The target was the Immunity protein 40 domain-containing protein from Salmonella enterica.

Target sequence: MCILWSKEIDSILNIGISLESLGVKNWALNRKNALDVLHHFESLNICVLGGDVYILTDKGMEQNYDSWYFDIDKDIPKHENICFSIKKAIDYIEAYPIKDAFFSIVPLV

Starting nanobody, numbered sequentially along the chain: QVQLQESGGGLVQAGDSLRLSCAASGRTISDYVMGWFRQAPGKEREFVAASSGSTYYADSVKGRFTISRNNAKNTVYLQMNSLKPEDTAVYYCVALENFGLVFLRRPKDYDYWGQGTQVTVSS

The two are predicted to dock like this:
Amino acid sequence: MCILWSKEIDSILNIGISLESLGVKNWALNRKNALDVLHHFESLNICVLGGDVYILTDKGMEQNYDSWYFDIDKDIPKHENICFSIKKAIDYIEAYPIKDAFFSIVPLV
Amino acid sequence: QVQLQESGGGLVQAGDSLRLSCAASGRTISDYVMGWFRQAPGKEREFVAASSGSTYYADSVKGRFTISRNNAKNTVYLQMNSLKPEDTAVYYCVALENFGLVFLRRPKDYDYWGQGTQVTVSS
Repeated sequence: MCILWSKEIDSILNIGISLESLGVKNWALNRKNALDVLHHFESLNICVLGGDVYILTDKGMEQNYDSWYFDIDKDIPKHENICFSIKKAIDYIEAYPIKDAFFSIVPLV
Repeated sequence: QVQLQESGGGLVQAGDSLRLSCAASGRTISDYVMGWFRQAPGKEREFVAASSGSTYYADSVKGRFTISRNNAKNTVYLQMNSLKPEDTAVYYCVALENFGLVFLRRPKDYDYWGQGTQVTVSS
């Protein structure tokens, strides 16, 4: 099996739906699983750079071109960047208006 | 291993058009995010455009520049219309495996870079 991010990170993310059918090297997570992953990443001190939004249709997973990004602030400690990155991701996903949306999560490795 | 070779740069007048080409070899570009960055003298590398399942542009070039690709020719193009002196830069073709949209705008995230082609727009 090809490692995408890391052995540990991949094992956390692969509870989602593979995006291989779209040619995207990541997984799409429903809202609950995405939030669970973010809490897990926080406990592992994994910074989150952003993610993309997908909608599951009759034709499979489709990208809807919504995304969020976190820019690392070099002027603050690494731990604070991680906390802010996780908070931004959680806030985005919780507020996202489409109820049954899926989310990919991009870690800093 | 993807190798990228830009061409089509040169000296033009403000208002002119120019088309850049990027020939890729080693791997097919069909599975890659392909894009363009530029670097003006004394400035940081700046995102210009990217193509994956759709197209993405920096605000400064929207409506003037168009990225396209021909997968059969393994080539990416940047059509640059209504050029301005501030578009003067070295333009780099870039490639990245497709991890979605997050990495499109960050130069450090692209695995493959061409050597660049100079575009100079005189007033």

All structures and outcomes here were computed, and none was checked by experiment.

## Round 1: E97K/F99W

In the binder's CDR3 loop, E97 formed a salt bridge with target K25, and F99 lay against target L4, W5 and K25. With E97K/F99W introduced, predicted binding weakened. No reliable pose emerged to explain why, and the starting sequence remained the template.

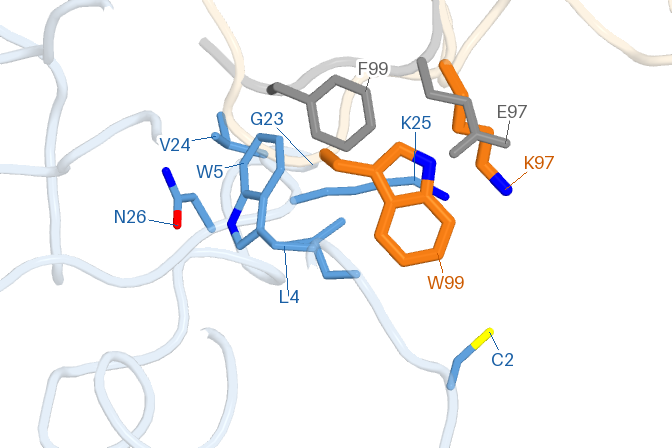
E97K/F99W on the template's pose near target L4, W5 and K25, with old side chains gray, new ones orange and target residues blue. Throughout, dashed lines are the polar contacts of just the one model drawn; some don't hold up in repeat predictions, and the text doesn't count them.

## Round 2: G53R/E97R

G53, in CDR2, grazed target Y65, while E97 paired with target K25. Had G53R/E97R been adopted, the modelled hold would have been much weaker. The pose was uncertain, leaving the cause open.

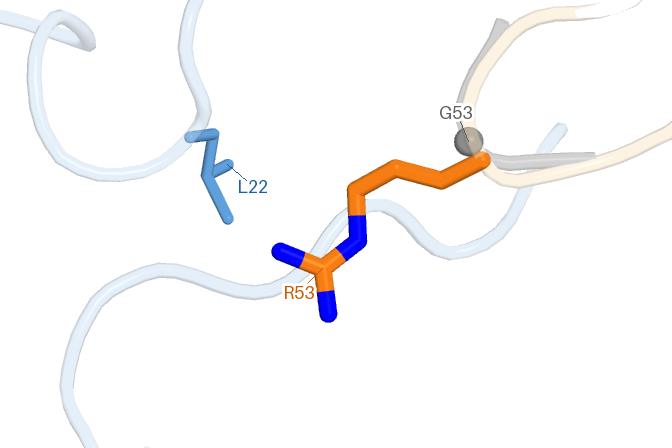
G53R on the template's pose, near target L22.

## Round 3: N98S/L101R

N98 hydrogen-bonded to the backbone of target G23 and K25, and L101 rested against target D52, Y65 and S67. The sequence containing N98S/L101R was predicted to bind far more loosely. No dependable pose was found, though serine may have been too short to replace asparagine.

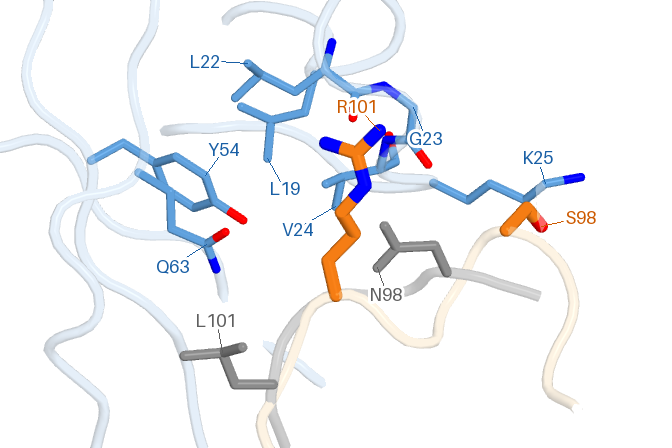
N98S/L101R on the template's pose, near target G23, K25 and Q63.

## Round 4: D109M

D109, in CDR3, had no lasting contact with the target. D109M boosted predicted affinity and entered the template. M109 only brushed target L49, but binder V102 gained a backbone hydrogen bond to target D52 while a few other contacts faded. Removing a charge near hydrophobic surface may have let the loop settle better.

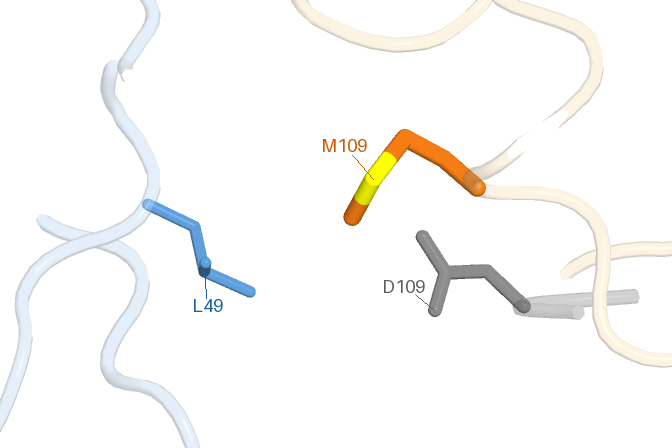
D109M beside target L49.

## Round 5: G100L/F103V

G100 skimmed target V24, D52, Y54 and Q63, and F103 covered target L49 and V106. With G100L/F103V, computed binding weakened sharply. The pose moved, V103 no longer reached target L49, and binder N98 lost its bond to target G23. Leucine probably needed more room than glycine's site offered.

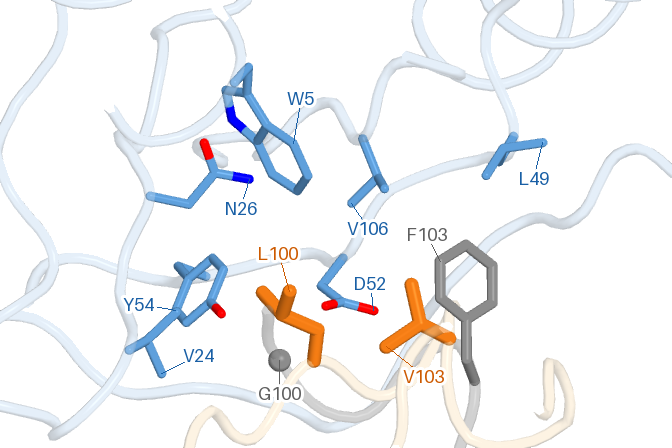
G100L/F103V among target V24, L49, D52 and V106.

## Round 6: F103A/R106K

F103 touched target L49 and V106, while R106 hydrogen-bonded to target Y69 and paired with target D71. Under F103A/R106K, the target was predicted to be held about equally tightly, and the template stood. A103 lost contact, but K106 kept the salt bridge and reached target L49 and the F70 backbone, perhaps compensating.

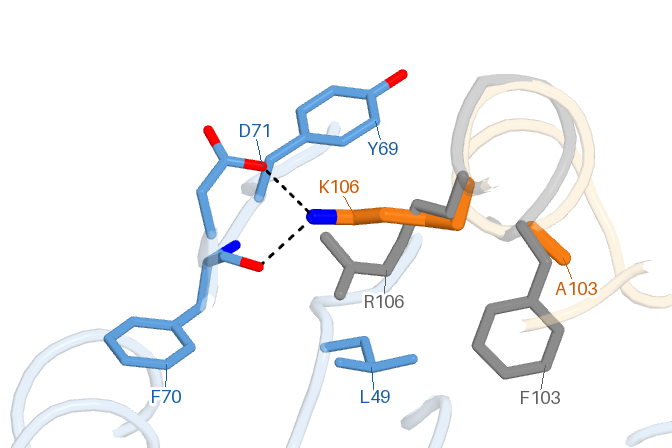
F103A/R106K near target L49, Y69, F70 and D71, with the old binder laid onto the new pose.

## Round 7: F99Y/R106Y

F99 lay against target L4, W5, K25 and V106, and R106 engaged target Y69 and D71. The sequence containing F99Y/R106Y bound more loosely in the prediction. Y99 lost target V106, and Y106 traded its old partners for target L49 and F70. Binder V102 and F103 also changed contacts, so no single cause stood out.

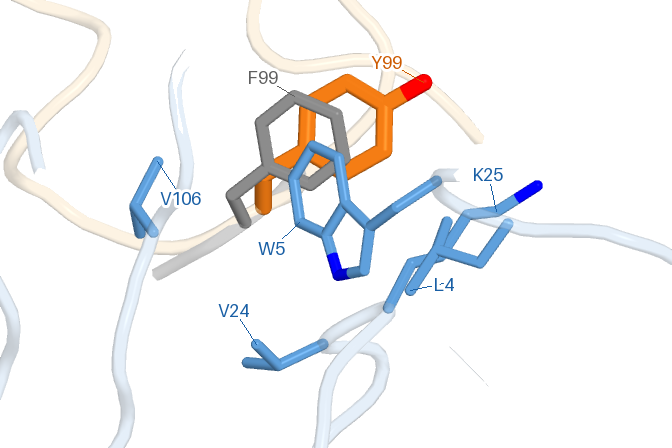
F99Y near target L4, W5, K25 and V106.

## Round 8: Y56F/G100A

Y56, in CDR2, lightly touched target Y65, and G100 sat close to target V24 and D52. Y56F/G100A severely compromised predicted affinity. No trustworthy pose resulted. Even a methyl group may have crowded position 100, although the lost tyrosine hydroxyl could also have mattered.

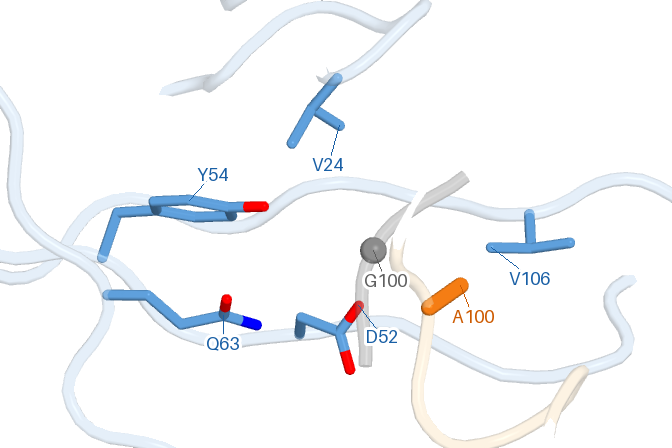
G100A near target V24, D52, Y54 and Q63.

## Round 9: N98Y/M109F

N98 bonded to the backbone of target G23 and K25, and M109 brushed target L49. Once N98Y/M109F was introduced, modelled binding fell steeply. The binder shifted, placing Y98 against target W5, L49 and V106, and F109 against target Y69. These greasy contacts apparently could not replace asparagine's hydrogen bonds.

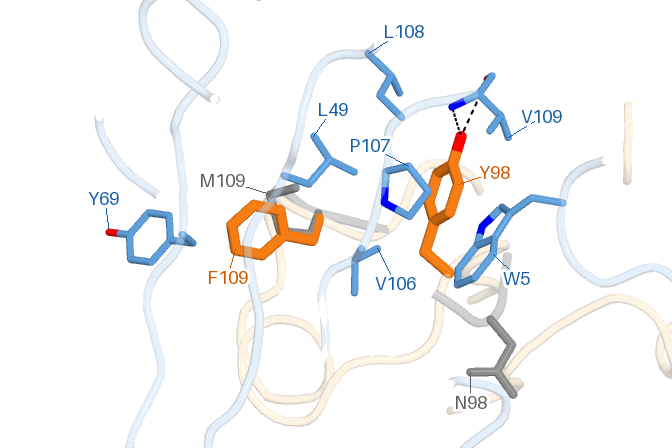
N98Y/M109F near target W5, L49, Y69 and V106, with the old binder laid onto the new pose.

## Round 10: F99I/V102Y

F99 occupied the target's hydrophobic patch around W5, and V102 nestled against target G51, D52 and S67. Adopting F99I/V102Y would have left a far weaker predicted hold. The pose was unreliable, but losing a ring at 99 or adding bulk at 102 could each have spoiled the fit.

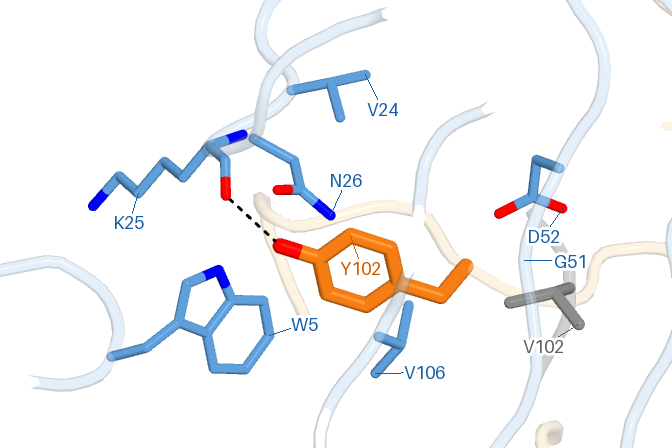
V102Y near target W5, G51, D52 and V106.

## Round 11: L96R/F99W

L96, in CDR3, made no steady contact, while F99 met target L4, W5, K25 and V106. The sequence containing L96R/F99W was predicted to bind more tightly and became the template. W99 exchanged target K25 for N26, to which its backbone hydrogen-bonded. R96 stayed off the target, making the larger ring the likelier contributor, although tryptophan had also appeared in the weaker round 1 pair.

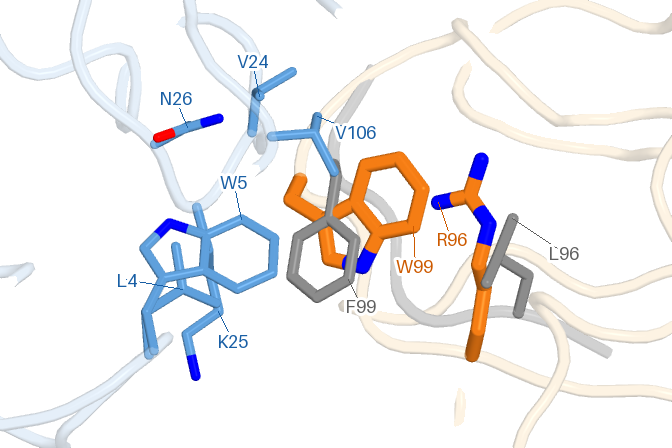
L96R/F99W, with target L4, W5, N26 and V106.

## Round 12: V102L

V102 fitted against target G51, D52 and S67, its backbone bonded to that aspartate. V102L compromised computed affinity. Leucine additionally reached target G50, but the hydrogen bond disappeared and binder F103 lost target G50 and V106. One extra carbon seemed enough to lift the loop from this shallow surface.

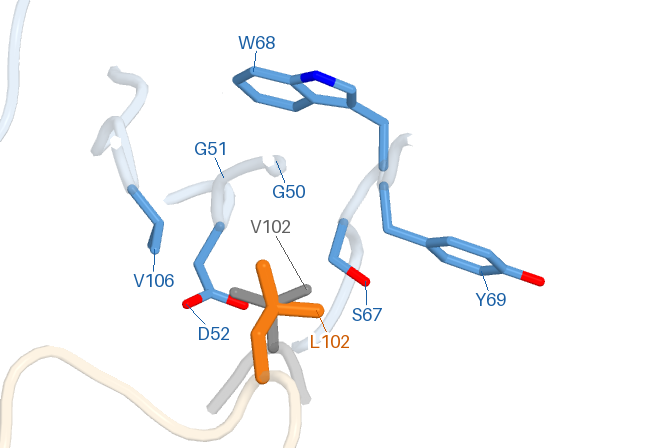
V102L against target G50, G51, D52 and S67.

## Round 13: S54N/E97K

S54, in CDR2, grazed target Y65, and E97 still paired with target K25. With S54N/E97K introduced, predicted binding improved, and both edits joined the template. N54 hydrogen-bonded to target Y65, and K97 to the backbone of target L4. Binder D31, in CDR1, took over the salt bridge to target K25, which plausibly made the charge reversal affordable. Lysine's different showing in round 1 suggested that context mattered.

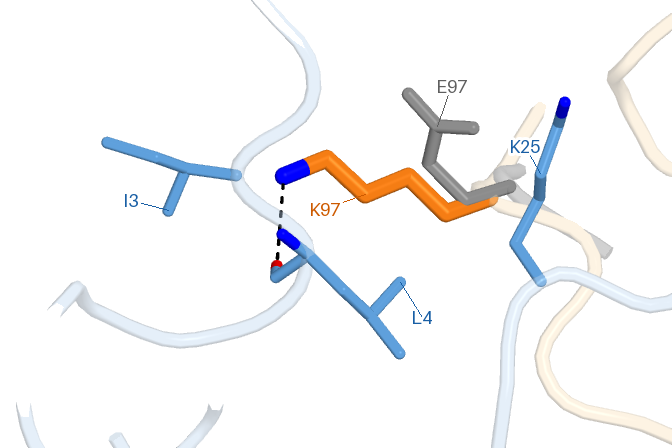
E97K near target I3, L4 and K25.

## Round 14: D31E/R106N

D31 and R106 formed salt bridges with target K25 and D71, respectively. Under D31E/R106N, the modelled hold was about equally tight, so neither edit was kept. E31 preserved its bridge, whereas N106 lost contact, suggesting that the pairing with target D71 contributed little.

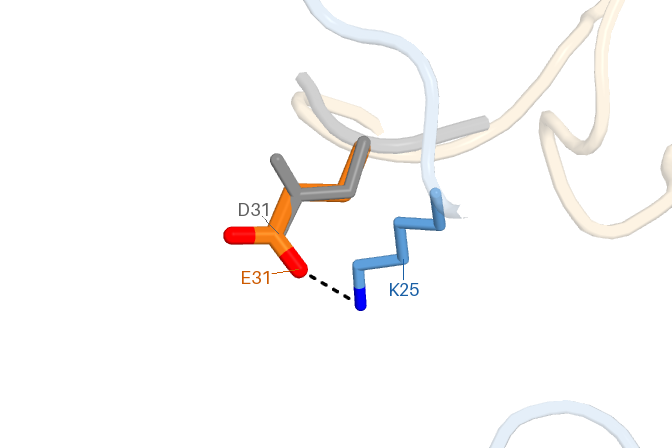
D31E beside target K25.

## Round 15: N98D/F103R

N98 bonded to the target's G23 and K25 backbone, and F103 spread over target L49, G50, Y69 and V106. The sequence containing N98D/F103R was predicted to bind much more loosely. No convincing pose emerged. Charge probably suited neither the backbone-facing site nor the hydrophobic one.

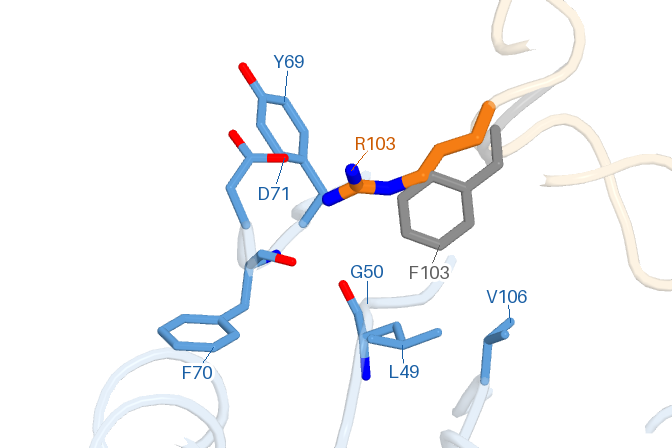
F103R on the template's pose, near target L49, Y69 and V106.

## Round 16: N98D/L101R

N98 reached target G23, V24 and K25, while L101 lay along target Q63 and Y65, its backbone bonded to target D52. N98D/L101R sharply compromised predicted affinity. R101 kept those contacts and added a bond to the target's Y65 backbone, but D98 retained only its backbone bond to target K25. Aspartate lacks asparagine's side-chain hydrogen donor, which likely cost the link to target G23.

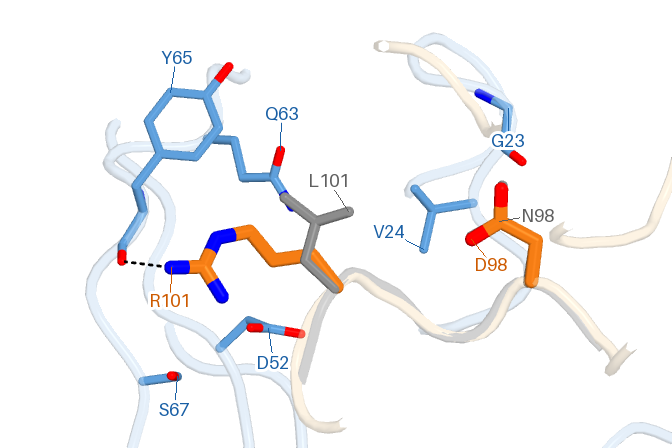
N98D/L101R near target G23, V24, D52, Q63 and Y65.

## Round 17: W99I

W99 touched target W5, N26 and V106. With W99I introduced, computed binding weakened greatly. Isoleucine still met target W5 and V106 but lost N26, including the backbone hydrogen bond. Hydrophobicity alone seemed insufficient without a broad ring to position the loop.

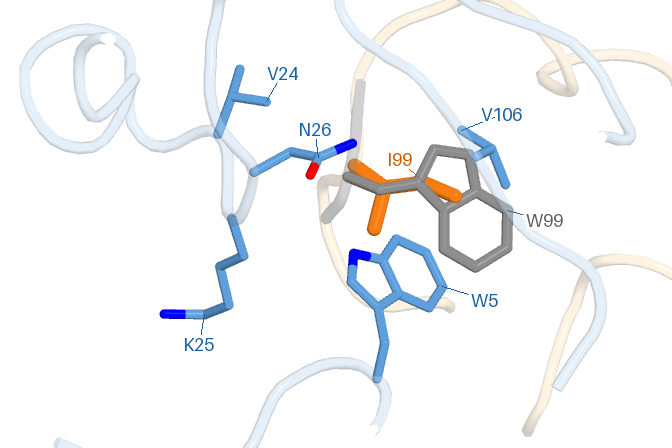
W99I near target W5, N26 and V106.

## Round 18: G100S/V102F

G100 skimmed target V24, D52 and Y54, and V102 sat against target G51, D52 and S67. Had G100S/V102F been adopted, the predicted hold would have been far weaker. The pose was indeterminate, but enlarging either residue had accompanied predicted losses before, consistent with crowding.

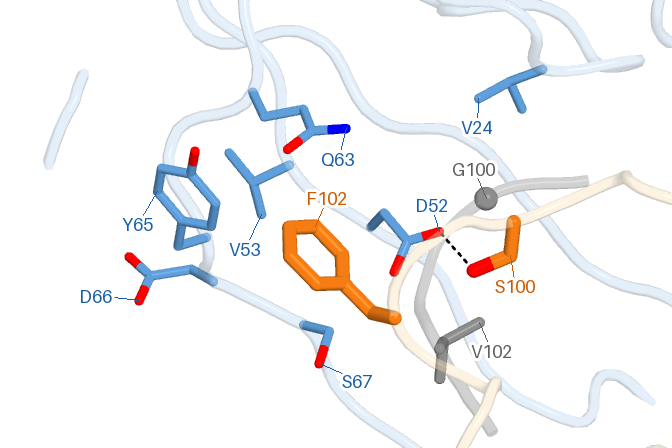
G100S/V102F near target V24, D52, Y65 and S67.

## What the predictions favored

The best design was the round 13 template, carrying S54N/L96R/E97K/F99W/D109M. Its predicted binding was far better than the starting nanobody's, and its modelled interface was confident.

Final sequence: QVQLQESGGGLVQAGDSLRLSCAASGRTISDYVMGWFRQAPGKEREFVAASSGNTYYADSVKGRFTISRNNAKNTVYLQMNSLKPEDTAVYYCVARKNWGLVFLRRPKMYDYWGQGTQVTVSS

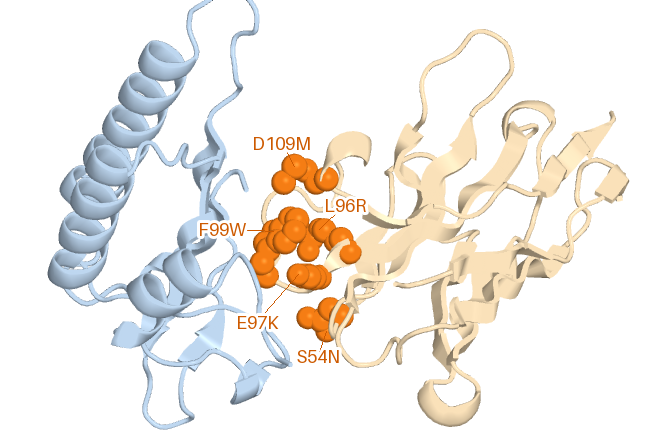
The final complex, with the target pale blue, the binder pale orange and side chains that differ from the start as orange spheres.

The predictions favored a closely fitted CDR3, with binder residues 98 to 103 carrying the interface. They preferred asparagine at 98 to bond with the target's G23 backbone, tryptophan at 99 against target W5, N26 and V106, glycine at 100, and a compact valine at 102 beside target G51 and D52. The backbone of binder L101 and V102 hydrogen-bonded to target D52. Binder F103 covered the patch around target L49, though alanine was tolerated there alongside R106K.

At the edges, the predictions favored methionine over aspartate at 109, an acid at 31 facing target K25, and asparagine at 54 together with lysine at 97, reaching target Y65 and L4. Binder position 106 appeared more forgiving.

They argued against isoleucine at 99 and leucine at 102, each tested alone. Evidence from paired edits also discouraged replacing binder N98, adding any side chain at 100, placing a ring at 102, or putting arginine at 101 or 103.